A nanobody against aspartate 1-decarboxylase

The target is aspartate 1-decarboxylase, the bacterial enzyme that converts aspartate to β-alanine.

Target sequence: MMRTLFKSKIHRATVTQADLHYVGSVTVDAALMEAADLLPGELVHIVDIDNGARLETYVIEGERGSGVIGINGAAAHLVHPGDLVILISYAQVDDAEARAFVPRVVHVDADNRIVALGSDASAPVPGSRTERSPQAVVAGG

Starting nanobody: EVQLVESGGGLVQAGESLRLSCAASGSTISNGVVGWYRQPPGKQREGVAAILRSGRKWYAESVKGRFAISKANAKNTVYLQMNSLRPEDTAVYYCKVQEGTTIYWGQGTQVTVSS

Structure prediction before any mutation:
Amino acid sequence: MMRTLFKSKIHRATVTQADLHYVGSVTVDAALMEAADLLPGELVHIVDIDNGARLETYVIEGERGSGVIGINGAAAHLVHPGDLVILISYAQVDDAEARAFVPRVVHVDADNRIVALGSDASAPVPGSRTERSPQAVVAGG
Amino acid sequence: EVQLVESGGGLVQAGESLRLSCAASGSTISNGVVGWYRQPPGKQREGVAAILRSGRKWYAESVKGRFAISKANAKNTVYLQMNSLRPEDTAVYYCKVQEGTTIYWGQGTQVTVSS
Repeated sequence: MMRTLFKSKIHRATVTQADLHYVGSVTVDAALMEAADLLPGELVHIVDIDNGARLETYVIEGERGSGVIGINGAAAHLVHPGDLVILISYAQVDDAEARAFVPRVVHVDADNRIVALGSDASAPVPGSRTERSPQAVVAGG
Repeated sequence: EVQLVESGGGLVQAGESLRLSCAASGSTISNGVVGWYRQPPGKQREGVAAILRSGRKWYAESVKGRFAISKANAKNTVYLQMNSLRPEDTAVYYCKVQEGTTIYWGQGTQVTVSS
């Protein structure tokens, strides 16, 4: 039996550019792609924290170290420069392998530089005063 | 505590202008993304304008040429100049101030444009 598991995310990255006239895709800094185990052409899901939009597209490689998160094509109607986004990838994993599968979580700063790498999908941004782990939520809170 | 206090909303006629202000306290706006979003009646919140950390300004296509975002770092205040207002600009307008990867929102100010 194959399971679809969370493979990686780039958590709360800032969108740096958006252009309706580019071919539909998302441009991602190559360093972020490597940290999140993303290949050129790979399917990613984008969740926009600012407005709640959700979409999927494929990744194209951006300049390493640039911090680029570029929303290309029709998605630019929904996801805009300055928005915080989560880029999420999934993998099809055999049931036996799935039980030991460890995802990659990439935390970034305001310039989309990597500040932490982890494996806990529920972990909040390090040092955040406002984001909370669902597993650490106290009853009623 | 971070507080964002918005002002300048109201009822105006089509073609008139308004200037929204958002005074921030408890956080500085100088190094983060700032922006304006709006929620039209019965619709999702949508982006209107932003100033990125680079200083680059972005505007939604529907407001380009009519709206202007600015900030005064010394006053810790974000502005939105809204010219040539149209009935479709009617919405609750929210300012956003980003500190690091944390978003702070204002309470919202109503803008109503009658035809």

The target's site combines strands bearing Arg12, Thr14, Asp83 and Leu84 with loops at Asp50, Pro81, Asp109 to Asp111 and Val125 to Glu131. Numbering runs sequentially along each chain rather than by an antibody scheme. All structures and effects on binding here come from computation, not from laboratory tests. Each round mutates the best design so far and is compared with it.

1. E99Y/I103N alters the binder's third complementarity-determining loop (CDR3), where Glu99 forms a salt bridge with target Arg129 and Ile103 lies against target Asp50 and Leu84. The predicted consequence for complex formation is a loss. Asn103 keeps Leu84 and hydrogen-bonds to Asp50, but Tyr99 finds no lasting partner. The missing charge pair may be responsible, though the mutations are not tested apart.

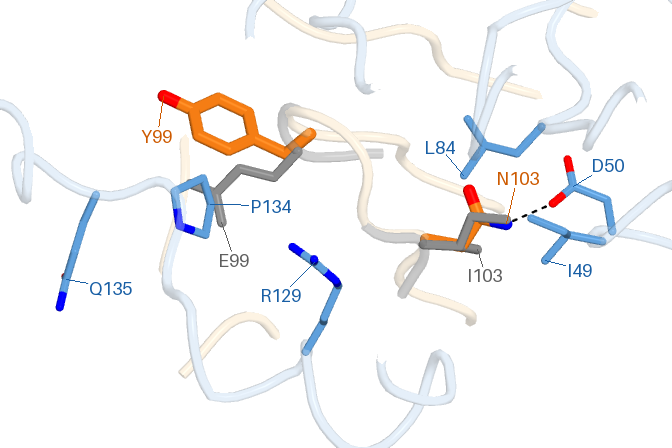
E99Y/I103N near target Asp50, Leu84 and Arg129, with old side chains gray, new ones orange and target residues blue. Dashes in these pictures mark polar contacts in a single prediction; the text counts only contacts that most of the models share.

2. R53H/K96N replaces CDR2 Arg53, which touches target Ala110 and pairs with Asp111, and CDR3 Lys96, which pairs with target Asp50 and hydrogen-bonds to the Gly82 backbone. The computed verdict is strongly detrimental. The variant has no reliable docked position, plausibly because it withdraws positive charge from an acidic surface.

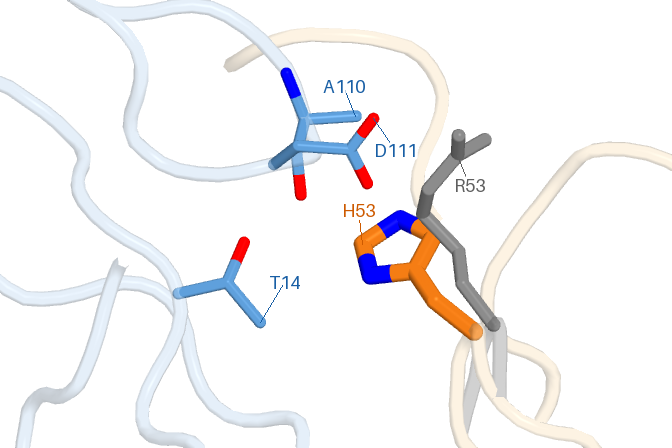
R53H laid onto the earlier design's pose, near target Ala110 and Asp111.

3. I103V/Y104L shortens Ile103, beside target Asp50 and Leu84, and removes Tyr104's hydrogen bond to target Arg129. Here predicted binding falls sharply. Val103 retains only Leu84, and Leu104 holds nothing steadily. Despite some new contacts, binder Thr101 and Thr102 let go of target Arg12 and Thr130, suggesting that CDR3 shifts.

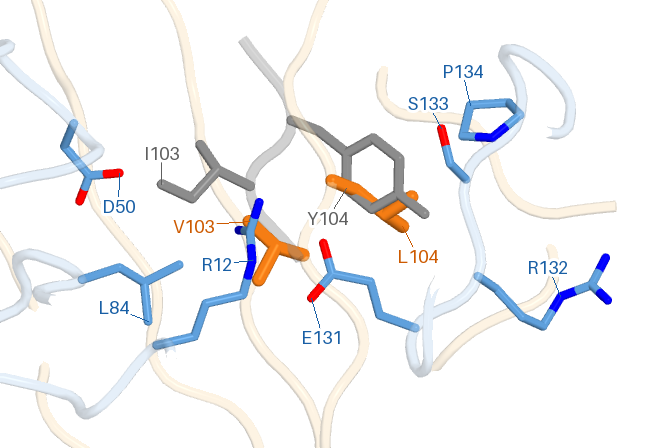
I103V/Y104L near target Asp50, Leu84 and Glu131 to Pro134.

4. L52P/T101I changes CDR2 Leu52, resting on target Pro81, and CDR3 Thr101, which touches target Asp109 and bonds through its backbone to Arg12. The modelled result is a large loss, with no dependable placement of the nanobody. Proline may distort CDR2, or isoleucine may fit poorly where threonine sat.

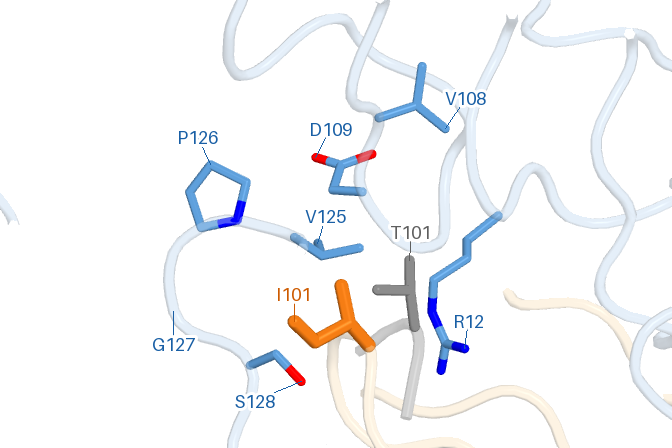
T101I near target Arg12, Asp109 and Val125.

5. Q98K replaces CDR3 Gln98, which hydrogen-bonds to target Thr14 and contacts Leu84. The variant is predicted to be far weaker, and no convincing complex emerges. A positive charge probably sits badly so near the target's hydrophobic Leu84 and basic Arg12.

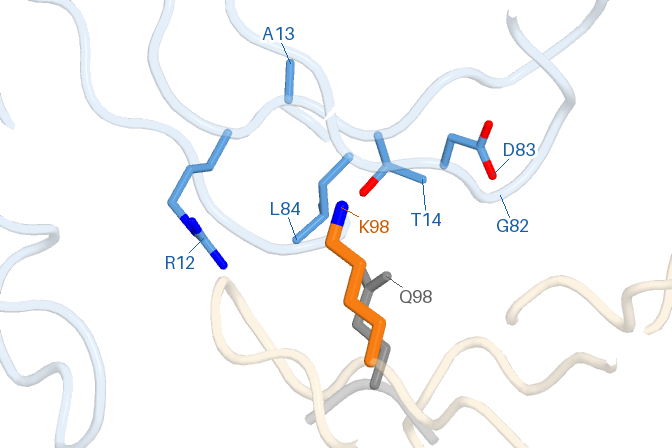
Q98K laid onto the earlier design's pose, near target Arg12, Thr14 and Leu84.

6. G100Y/T102D changes CDR3 Gly100, which only grazes target Ala110, and Thr102, which contacts target Thr130. Here predicted binding rises, and both mutations are carried forward. Tyr100 lies against target Asp109, Val125 and Gly127 and hydrogen-bonds to the Pro126 backbone. Asp102 bonds to target Ser128 and Thr130 and to the backbone of Arg129 and Thr130. A ring adds contact surface and a carboxylate readily accepts hydrogen bonds, so together they probably secure this loop.

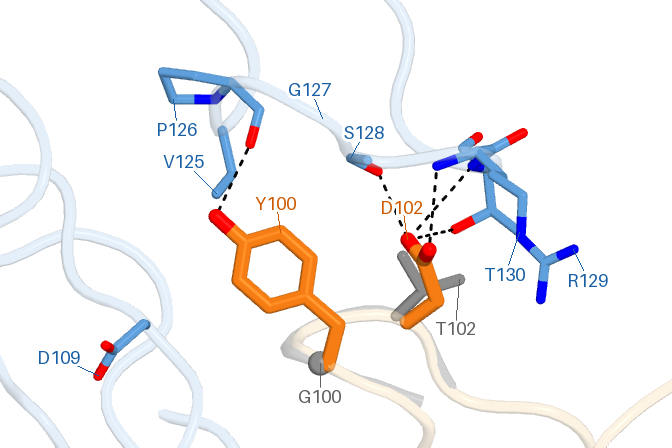
G100Y/T102D beside target Asp109 and Val125 to Thr130.

7. T28S/G32S alters CDR1 residues that have no steady hold on the target. The computed consequence is essentially no difference, and the pair is not kept. Neither serine engages the target, which likely explains the indifference.

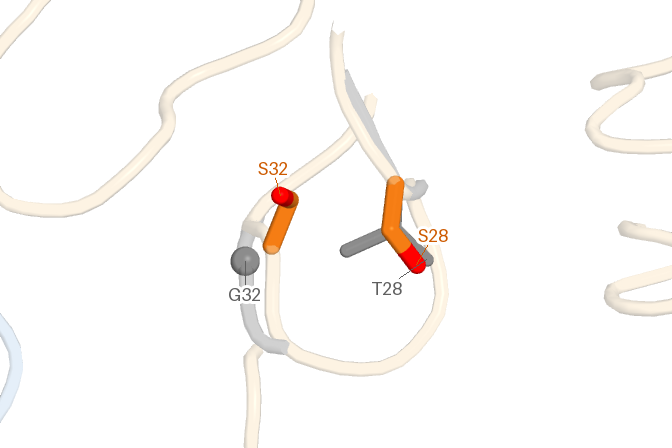
T28S/G32S, with no target residue close enough to be drawn.

8. K57I/Q98I replaces CDR2 Lys57, which has no regular target partner, and Gln98, next to target Thr14 and Leu84. The predicted verdict is strongly detrimental. Ile57 makes no steady contact, Ile98 keeps Leu84 without the Thr14 bond, and binder Val33 leaves target Gly82 while new contacts appear elsewhere. Either mutation could be responsible.

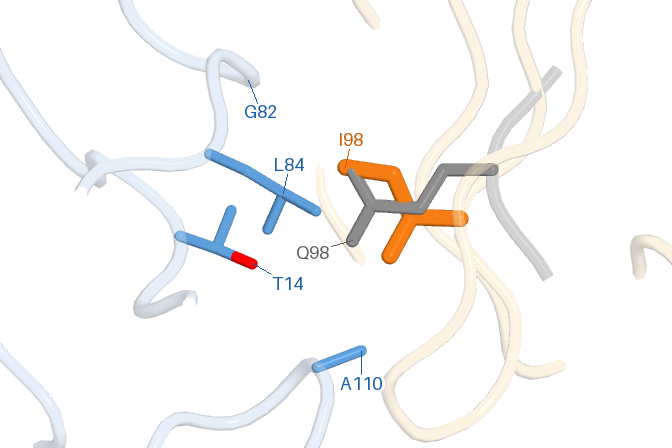
Q98I near target Thr14, Gly82 and Leu84.

9. W58N/Q98T exchanges CDR2 Trp58, which covers target His80 and Pro81, and again Gln98, the partner of target Thr14 and Leu84. Here modelled binding drops steeply. Asn58 retains only Pro81 and Thr98 only Leu84, while binder Val33 and Leu52 lose target Gly82 and Pro81. Smaller side chains probably leave this patch poorly covered.

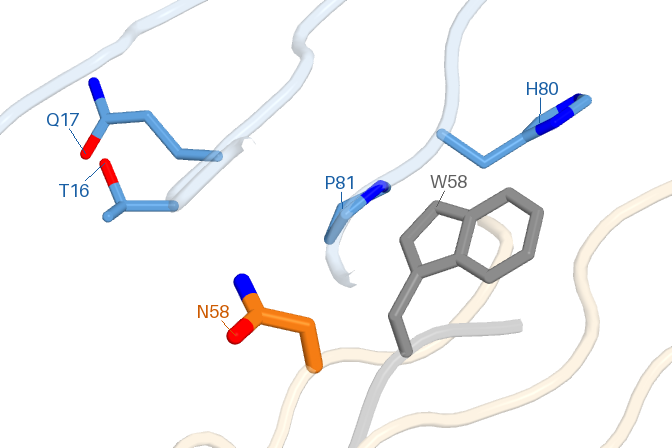
W58N near target His80 and Pro81.

10. I103L moves the branch point of a side chain that now contacts only target Leu84. The predicted consequence is a gain, and Leu103 is kept. It lies against target Asp50 instead. Binder Tyr37 loses its hydrogen bond to Asp50, but Lys96 adds a salt bridge to target Asp83 and Leu52 reaches target Gly82. Since hydrophobicity hardly changes, shape is the likely cause.

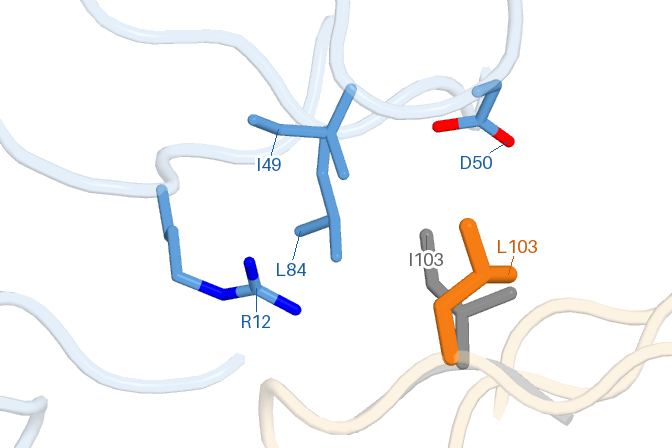
I103L among target Ile49, Asp50 and Leu84.

11. R53T/R56S removes CDR2 Arg53, at target Ala110 and Asp111, and Arg56, which bonds to the target's Thr16 backbone. The computed verdict is inconsequential, so the arginines stay. Thr53 hydrogen-bonds to Asp111, perhaps standing in for the salt bridge, while Ser56 has no stable partner.

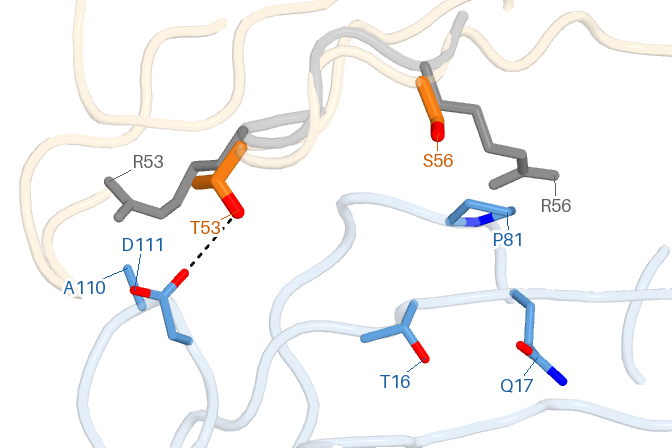
R53T/R56S near target Thr16, Ala110 and Asp111.

12. G32S/Q98I revisits Gly32, which makes no steady contact, and Gln98, still at target Thr14 and Leu84. Here predicted binding rises, and both mutations are carried forward. Ser32 stays off the target, and Ile98 meets Leu84, a natural hydrophobic pairing. The Thr14 bond thus appears dispensable. The contrast with round 8 could reflect the retained Lys57, the new Ser32 or the presence of Leu103, and the contacts do not say which.

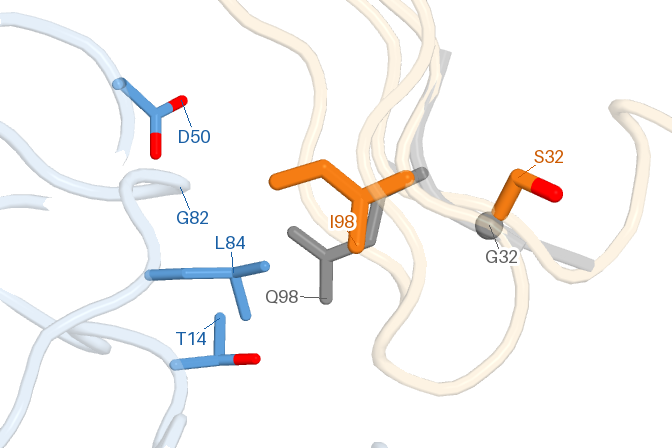
G32S/Q98I, with target Thr14, Gly82 and Leu84.

13. G26K/L52Q changes CDR1 Gly26, which just brushes target Arg129, and Leu52, now against target Thr16, Pro81 and Gly82. The modelled consequence is a loss. Lys26 finds no partner, and Gln52 keeps only Pro81. A polar amide may cover this patch less well than leucine, though Lys26 could also contribute.

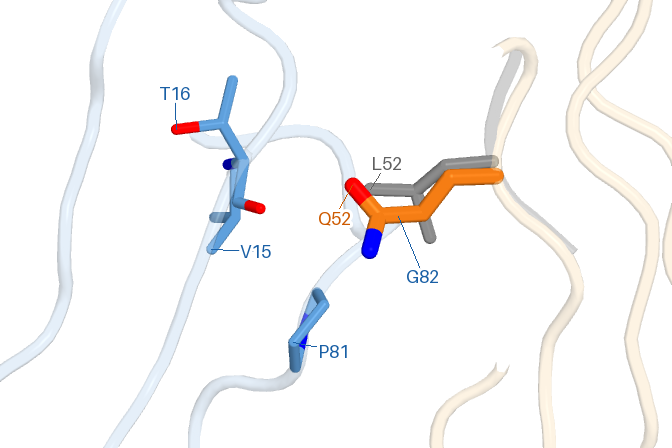
L52Q near target Thr16, Pro81 and Gly82.

14. K96R/Y104T replaces Lys96, which links target Asp50, Asp83 and the Gly82 backbone, and Tyr104, now resting on target Thr130. The predicted verdict is strongly detrimental, and the complex cannot be placed with confidence. Arginine preserves the charge, so its bulk may not fit, or the loss of the tyrosine ring may be the problem.

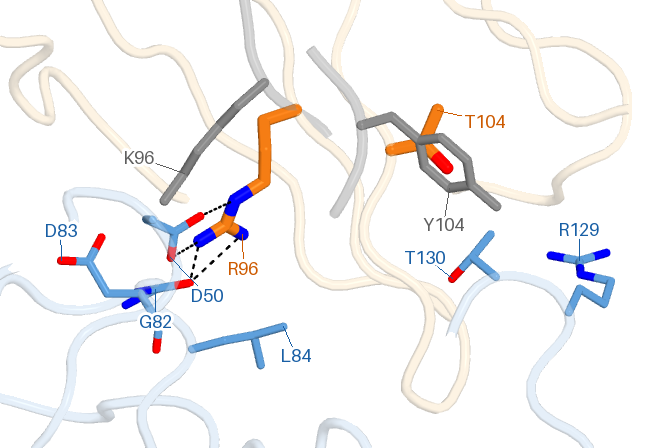
K96R/Y104T near target Asp50, Asp83 and Thr130.

15. R53T/R56T again removes Arg53 from target Ala110 and Asp111, and Arg56 from the target's Thr16 backbone and now also Gln17. Here predicted binding falls. Thr53 bonds to Asp111 and Thr56 makes no steady contact, much as in round 11. Arg56 may have more to lose in this design, or threonine may suit its position less than serine.

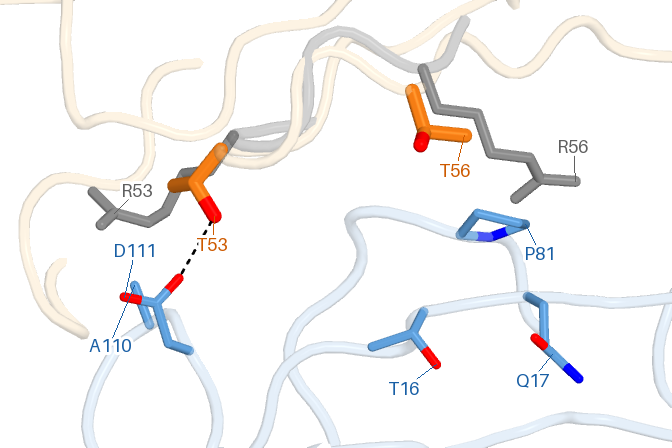
R53T/R56T near target Thr16, Gln17 and Asp111.

16. R53I/T101F replaces Arg53, the partner of target Ala110 and Asp111, and Thr101, which engages target Arg12, Asp109 and Val125. The computed consequence is a large loss. Ile53 touches the same residues without a salt bridge. Phe101 meets target Val125, Gly127 and Ser128 but gives up Arg12 and Asp109, and binder Tyr100 loses Asp109, Val125 and Pro126. The new ring probably displaces its neighbor.

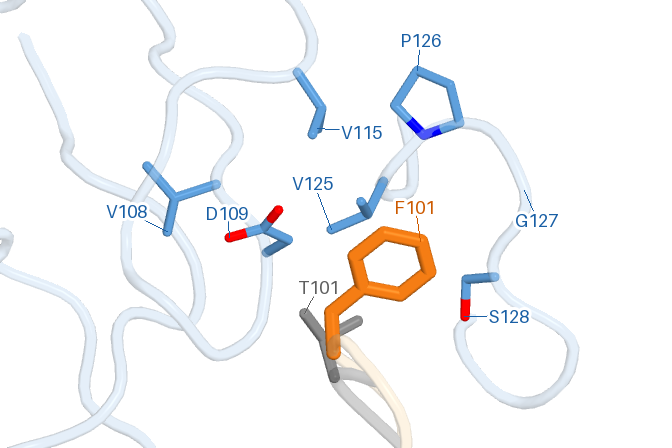
T101F near target Asp109, Val125, Gly127 and Ser128.

17. D102T restores the starting residue in place of Asp102, which hydrogen-bonds along target Ser128 to Thr130. The predicted verdict is detrimental. Thr102 merely touches Thr130, binder Glu99 loses its salt bridge to target Arg129, and Tyr100 releases target Val125 and Pro126. This single mutation isolates a contribution from Asp102, which seems to hold the target loop in place for its neighbors.

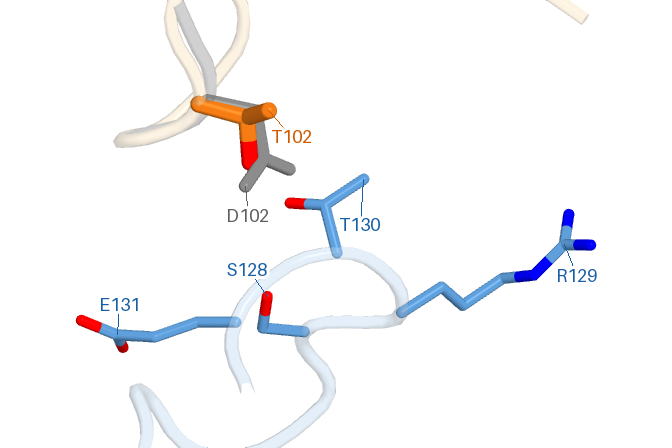
D102T beside target Ser128, Arg129 and Thr130.

18. R53G/L103I strips away the Arg53 side chain at target Ala110 and Asp111 and reverts Leu103, now against target Ile49 and Asp50. Here modelled binding drops sharply. Gly53 scarcely reaches Asp111, Ile103 returns to target Leu84, and binder Tyr37 and Leu52 lose target Asn51 and Gly82, although Tyr100 gains contacts. The reversion probably undoes the gain of round 10, with Gly53 perhaps adding to the cost.

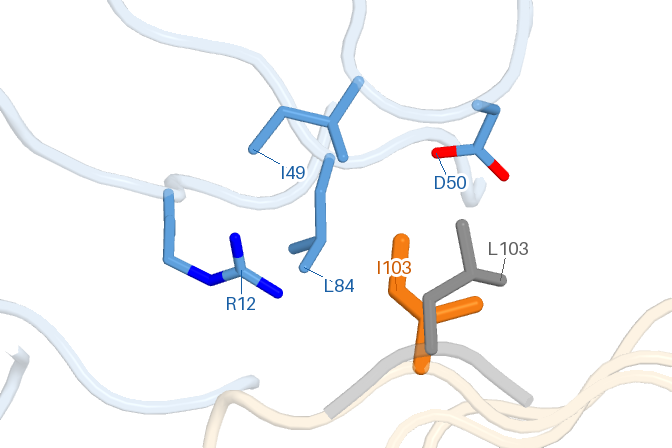
L103I among target Ile49, Asp50 and Leu84.

The best design overall comes from round 12. It carries G32S/Q98I/G100Y/T102D/I103L and is predicted to bind far better than the starting nanobody, with a confidently modelled interface.

Final nanobody: EVQLVESGGGLVQAGESLRLSCAASGSTISNSVVGWYRQPPGKQREGVAAILRSGRKWYAESVKGRFAISKANAKNTVYLQMNSLRPEDTAVYYCKVIEYTDLYWGQGTQVTVSS

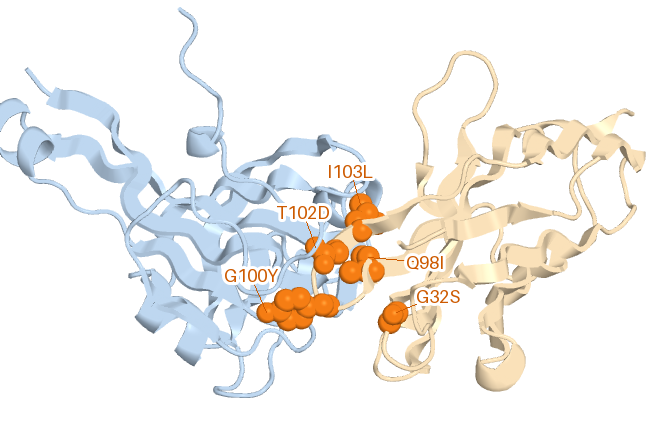
The whole final complex, with the target pale blue, the binder pale orange and side chains that differ from the start as orange spheres.

The predictions favor a binder whose CDR3 spans the target's acidic Asp50 and Asp83 and its Val125 to Thr130 loop. The clearest preferences, each backed by a single mutation, are aspartate over threonine at binder position 102, to hydrogen-bond along that loop, and leucine over isoleucine at 103, against target Ile49 and Asp50. On evidence from paired mutations, they also favor an aromatic Tyr100, a small Thr101, an acidic Glu99 for target Arg129, Lys96 between the target's aspartates, and Tyr104 on target Thr130. Position 98 takes an uncharged side chain against target Leu84, isoleucine in the best design.

In CDR2, the predictions favor hydrophobic Leu52 and Trp58 around target Pro81, Arg56 at the target's Thr16 backbone, and a charged or hydrogen-bonding partner for target Asp111 at position 53. They argue most directly against lysine at 98 and, less certainly, against replacing Lys96, enlarging Thr101 or shrinking Trp58 or Tyr104.